A tryptophan on a helix of 3-dehydroquinate dehydratase marked one side of the site, which ran across an exposed strand to a second helix bearing acidic residues and leucines. The binder was a 92-residue minibinder. All structures and effects described here came from computational prediction, not measurement.

Target: MKTVTVLNGPNLNMLGLRQPHIYGAATLDDVESLCAETALELGLGIDFRQSNIEGELVSWIQECRGRSSGIIINPAAYTTTSIAILDALLIADQPVIEVHITNIHRREEFRQHSYVSKVATGVICGLGVAGYALALRAMAGILADQQEDDE

Starting design and first reference: GVTIAVNVQFDLRAPLSTIIVEAEDKDGREYAVVVKIRAPNEKGEVPVRFRIYRKNPKTGKYRKVATINATVKPKDGETIEFVLKFEDPDNQ

A model of the two together, with the target as the first chain:
Amino acid sequence: MKTVTVLNGPNLNMLGLRQPHIYGAATLDDVESLCAETALELGLGIDFRQSNIEGELVSWIQECRGRSSGIIINPAAYTTTSIAILDALLIADQPVIEVHITNIHRREEFRQHSYVSKVATGVICGLGVAGYALALRAMAGILADQQEDDE
Amino acid sequence: GVTIAVNVQFDLRAPLSTIIVEAEDKDGREYAVVVKIRAPNEKGEVPVRFRIYRKNPKTGKYRKVATINATVKPKDGETIEFVLKFEDPDNQ
Repeated sequence: MKTVTVLNGPNLNMLGLRQPHIYGAATLDDVESLCAETALELGLGIDFRQSNIEGELVSWIQECRGRSSGIIINPAAYTTTSIAILDALLIADQPVIEVHITNIHRREEFRQHSYVSKVATGVICGLGVAGYALALRAMAGILADQQEDDE
Repeated sequence: GVTIAVNVQFDLRAPLSTIIVEAEDKDGREYAVVVKIRAPNEKGEVPVRFRIYRKNPKTGKYRKVATINATVKPKDGETIEFVLKFEDPDNQ
């Protein structure tokens, strides 16, 4: 069973409690449940984590090298600021899918530029928490294609 | 009832952590266990929730059969074996 690491940046631990008219009523626990059930359906393992601390996310991304097969990341506020996360994702040497609950391209200008997108295989934004499940399905396809190339 | 064992390694720096662990019972029935690990409280106690899914051997699909809650006081990096006992209605 291949494992996909799902990482969540700052303030996502408060999902569903603040600004539900922007982010919806789903909690991070609901996102976790959705990811676990989607991963089971796809025959994937998951490692689902959240941190408000940039350095902790960096260290976890480094640990993915040689331990997980792909990374799904919602970097939250670190989207626009973190070269450290970008560099860590390059070190992890595996497919990356970037997820945002909202469509960041319809929000404030300062939210519209992503360092993570420079290394991500793909970006899913604006589809709510369902974007996480879609990312897992896309990752399953990416990993299946890699198995064929490793013949 | 059904008995399975799962091993969980604790990373106490991850305040919300969820993993999937595969297990079998004594008769070779396959289960997947979704383990949710919460942050330690002030006493170092960690709530852990096990959601147990049975794999249908004919279709490969999973159905939820049990939820078990536990509290443990692990050291960071410690692996604990949990022996989970539950009822699976399809086992009679």

## Step 1: S17→E, T18→K, Y53→L

Introducing S17→E, T18→K and Y53→L greatly decreased predicted affinity. On the binder's second strand, S17 had grazed target D47 and F48, while T18 had paired backbones with F48 and hydrogen-bonded to target E32. Binder Y53, on the fourth strand, had contacted target E37 and L40. The variant could not be placed reliably, so the cause remained unclear.

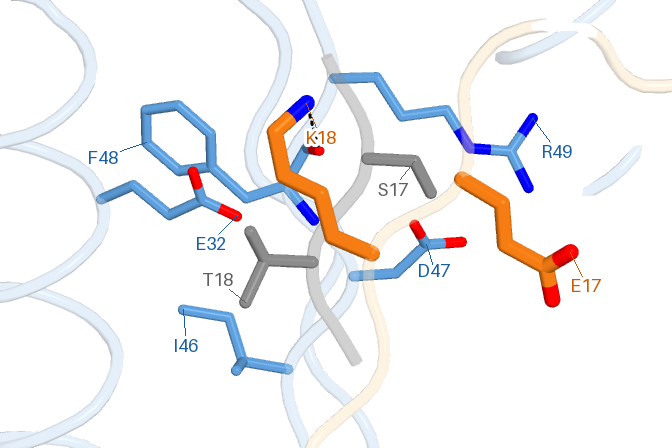
T18→K and S17→E near target E32, D47, F48 and R49, with old side chains gray, new ones orange and target residues blue. Dashes in these pictures mark polar contacts in a single prediction; only those that persist from model to model count as bonds in the text.

## Step 2: I20→W, K36→L

The I20→W, K36→L variant was predicted to bind far worse and was dropped. Binder I20 had rested against target L40 and I46, and K36, on the third strand, had formed salt bridges with target D29 and E32. No dependable complex emerged; crowding by tryptophan or the missing charge may have contributed.

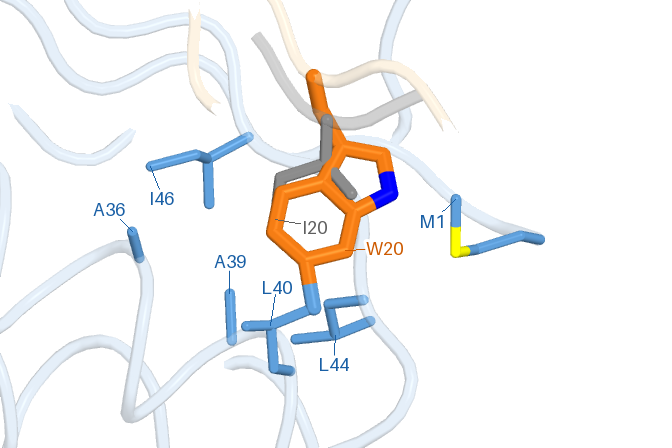
I20→W among target M1, A36, L40 and I46.

## Step 3: S17→Y, T71→V

The binder bearing S17→Y and T71→V was predicted to stick better than the reference, and replaced it. Unlike serine, Y17 packed against target R49, whereas binder position 71 had no lasting contact before or after. Binder D11 gained a hydrogen bond to target W60, though binder R49 and Y53 lost their links to target D29 and E37, respectively. An aromatic ring against arginine plausibly helped, but neither mutation was tested alone.

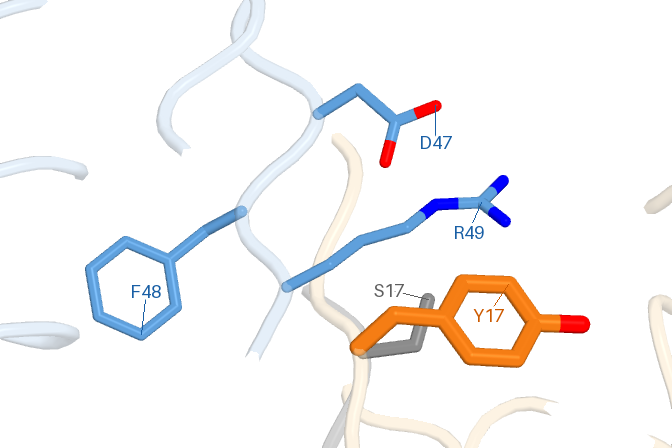
S17→Y beside target D47, F48 and R49.

## Step 4: P15→Y, I19→R

For the P15→Y, I19→R variant, computed binding was far weaker than the reference's. Binder P15, in a loop, had brushed target Q50, and I19, on the second strand, had leaned on target D47. Arginine might seem a natural partner for that aspartate, but there was no trustworthy pose to show a pairing or explain the loss.

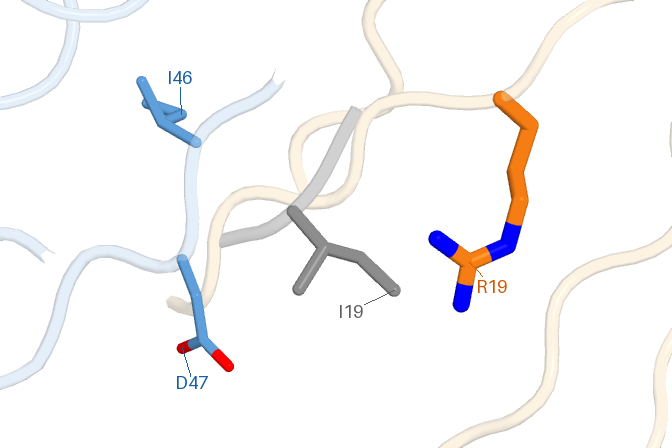
I19→R near target I46 and D47, with the variant laid onto the earlier design's pose.

## Step 5: T18→Y, E22→W, Y62→N

Introducing T18→Y, E22→W and Y62→N sharply lowered expected affinity. The original residues had packed against target E32, M1 and L40, respectively. Large rings on the pairing strand may have obstructed docking, but the variant's placement was too uncertain to tell.

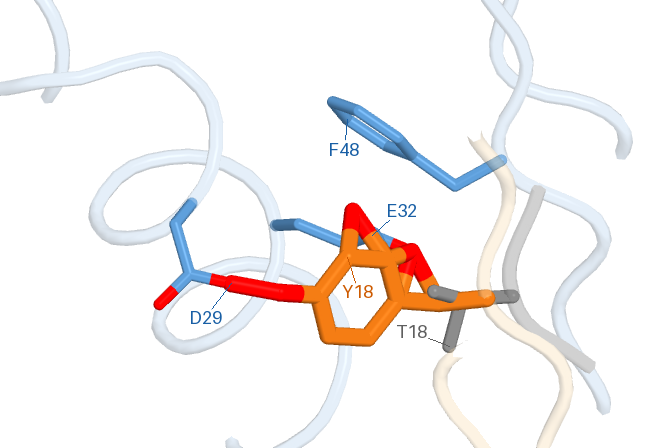
T18→Y beside target D29, E32 and F48.

## Step 6: Q92→N

The Q92→N variant brought no real gain or loss in predicted binding and was not kept. Neither amide at the binder's C-terminus made steady contact with the target.

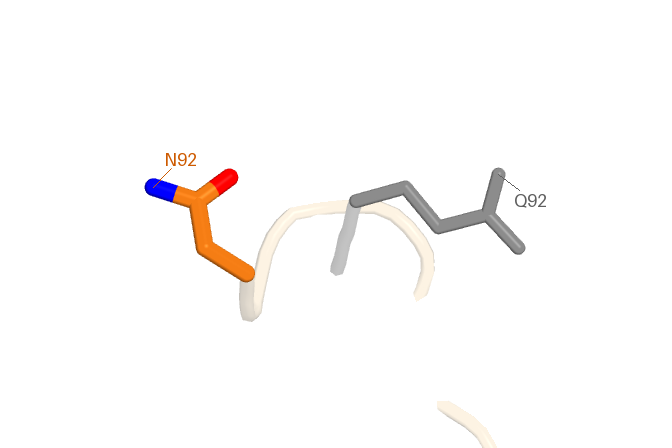
Q92→N, with no target residue close enough to be drawn.

## Step 7: I20→F, Y62→N

The binder bearing I20→F and Y62→N was predicted to hold the target less well than the reference. F20 retained packing with target L40, G45 and I46, reached M1 and added a backbone hydrogen bond with I46. N62, on the fifth strand, still touched target L40 and bonded to its backbone, but binder I19 lost target D47. The added contacts may not have made up for this, or for removing tyrosine's broad surface from L40.

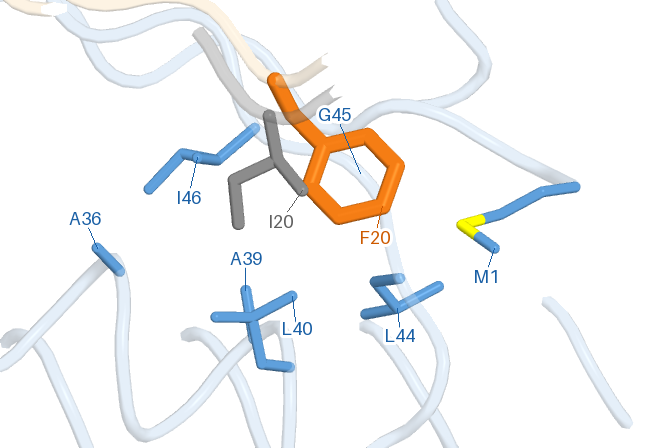
I20→F among target M1, L40, G45 and I46.

## Step 8: R49→K

With R49→K on the binder's fourth strand, modelled binding was stronger, and this variant became the reference. The arginine had only skimmed target E32, and the lysine had no regular partner, so the contacts did not explain the gain.

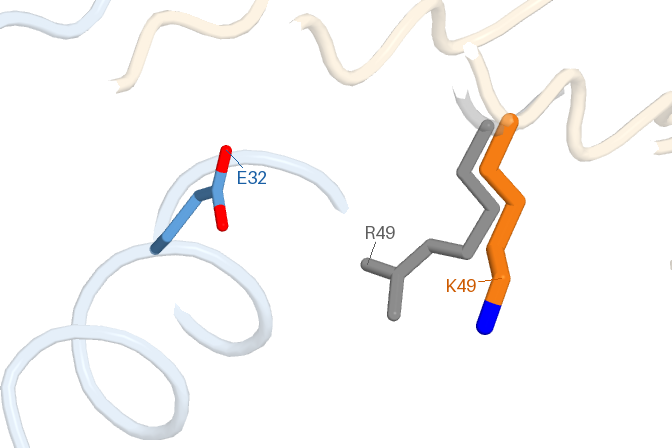
Binder R49→K near target E32.

## Step 9: A14→L

Introducing A14→L decreased predicted affinity. In the loop before the binder's second strand, alanine had sat against target W60; leucine touched both W60 and target R49. However, binder D11 lost its salt bridge to that arginine and its hydrogen bond to W60. The larger side chain probably disturbed these polar contacts, outweighing a restored bond from binder Y53 to target E37.

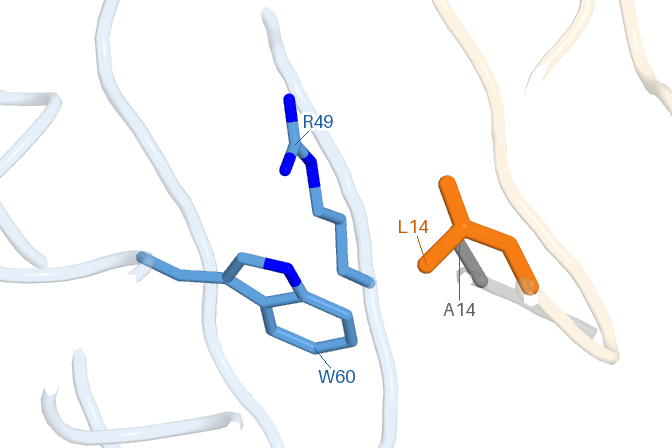
A14→L against target R49 and W60.

## Step 10: R13→I, Y53→T

The R13→I, Y53→T variant was discarded, with far worse computed binding. Binder R13 had packed against target W60 and formed a salt bridge with E63; isoleucine touched target E56 and W60 but could not pair charges. T53 scarcely reached target L40, which tyrosine had covered. Either loss could have mattered.

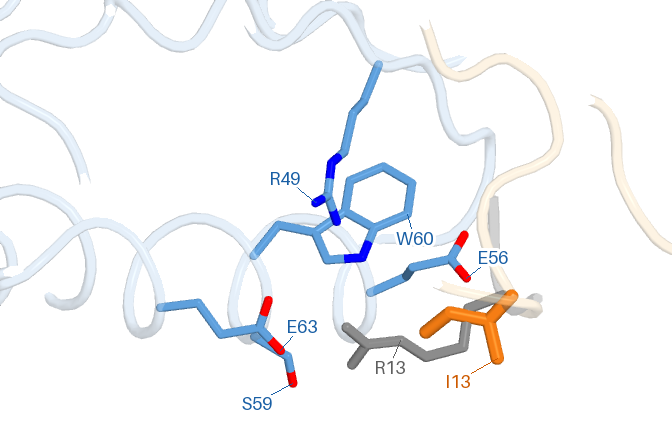
R13→I near target R49, E56, W60 and E63.

## Step 11: P15→V, E22→Q, A32→K

The binder bearing P15→V, E22→Q and A32→K was expected to stick far less well than the reference. V15 and K32 turned glancing contacts with target Q50 and L40 into packing. Meanwhile binder position 22 let go of target M1, binder R13 of target W60, and binder I20 of target G45. Such scattered losses suggested a poorer overall fit.

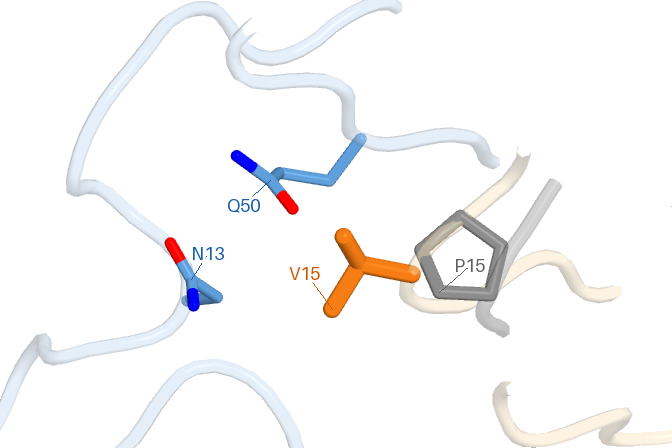
P15→V near target N13 and Q50.

## Step 12: L16→F, Y17→R

For the L16→F, Y17→R variant, predicted binding was stronger, making it the new reference. L16 had made only light contacts, whereas F16 settled against target L28, D29, E32 and F48. R17 kept the packing with target R49, despite their like charges, and added a salt bridge to target D47. Binder R38 also took over from K36 in pairing with target E32. Better filling between helix and strand and the new charge pairs may both have helped.

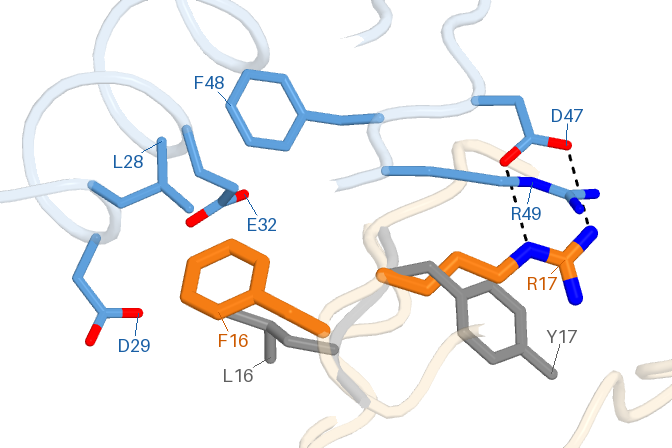
L16→F and Y17→R with target L28, D29, E32, D47, F48 and R49.

## Step 13: R38→F

Introducing R38→F into a binder loop lowered modelled affinity. Arginine had bridged target D29 and E32, while phenylalanine found no stable contact, and binder F16 also lost its packing with those acids. This single mutation suggested that the acidic patch favored a positive partner here.

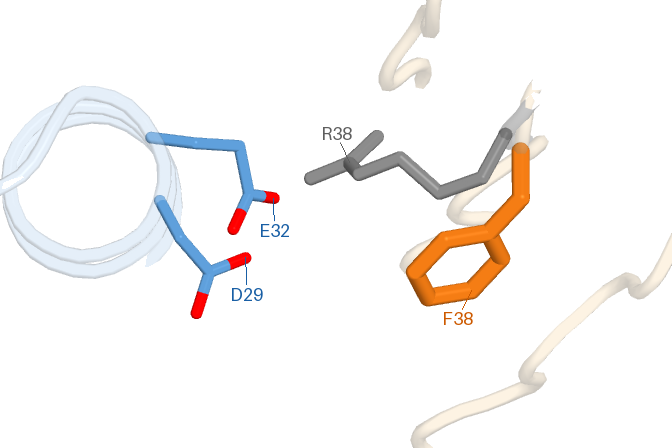
R38→F near target D29 and E32.

## Step 14: E22→P, Y53→K

The E22→P, Y53→K variant was predicted to bind worse and was set aside. Proline still packed against target M1 but lacked glutamate's hydrogen bond to its backbone, and binder I20 and Y62 lost touch with M1. K53 only grazed target L40, perhaps because a flexible, charged chain covers leucine less well than a ring.

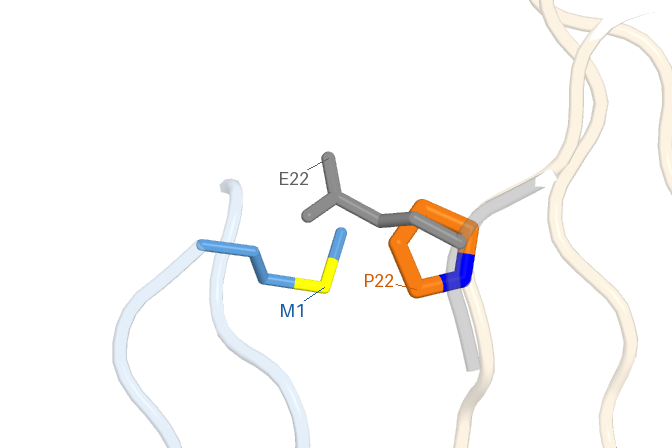
E22→P beside target M1.

## Step 15: I20→T, K36→G, Y53→H

The binder bearing I20→T, K36→G and Y53→H was predicted to stick better than the reference and was kept. T20 gave up packing with target M1, L40 and I46, but stayed against G45, kept the backbone pairing with I46 and added a hydrogen bond to that backbone. G36 lost lysine's salt bridge to target D29, while H53 kept a ring on target L40. Threonine's hydroxyl may have suited the strand edge, although no mutation was isolated.

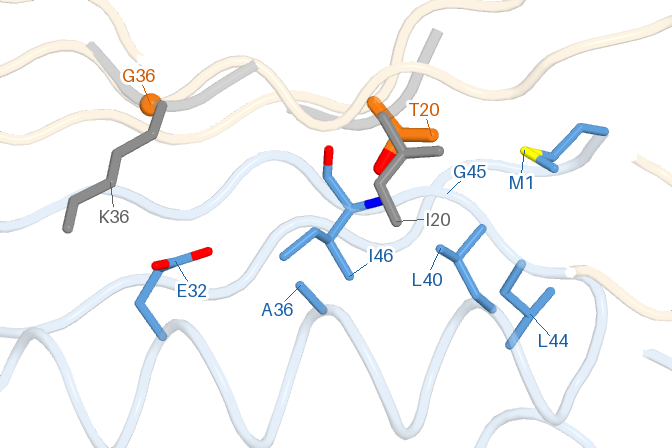
I20→T and K36→G near target E32, L40, G45 and I46.

## The final design

The step 15 design was the best overall, with far better predicted binding than the start. It carried L16→F, S17→R (by way of tyrosine), I20→T, K36→G, R49→K, Y53→H and T71→V.

Final sequence: GVTIAVNVQFDLRAPFRTITVEAEDKDGREYAVVVGIRAPNEKGEVPVKFRIHRKNPKTGKYRKVATINAVVKPKDGETIEFVLKFEDPDNQ

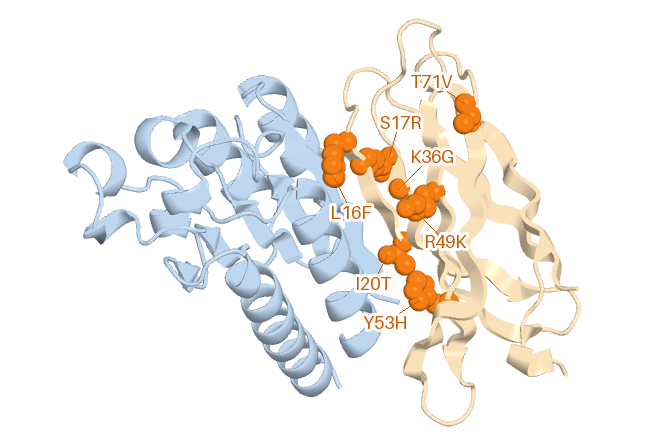
The final complex, with the target pale blue, the binder pale orange and side chains that differ from the start as orange spheres.

## What the target wanted

The predictions favored a binder strand running along the target's, with T18 and T20 pairing backbones with target F48 and I46. The preferred strand had an aromatic residue at 16 against target L28 and F48, and arginine at 17 facing target D47. Around it, the best design placed positive side chains at 38 and 51 by the acidic helix, rings at 53 and 62 on target L40, and glutamate at 22 by target M1. In the loop by target W60, it retained R13 and a small residue at 14.

The clearest things to avoid, each tested alone, were a bulkier residue such as leucine at binder position 14 and phenylalanine in place of R38. The predictions also disfavored large replacements at 18 to 20, changes to R13 or E22, and removal of the rings at 53 or 62, though that evidence came only from combined mutations.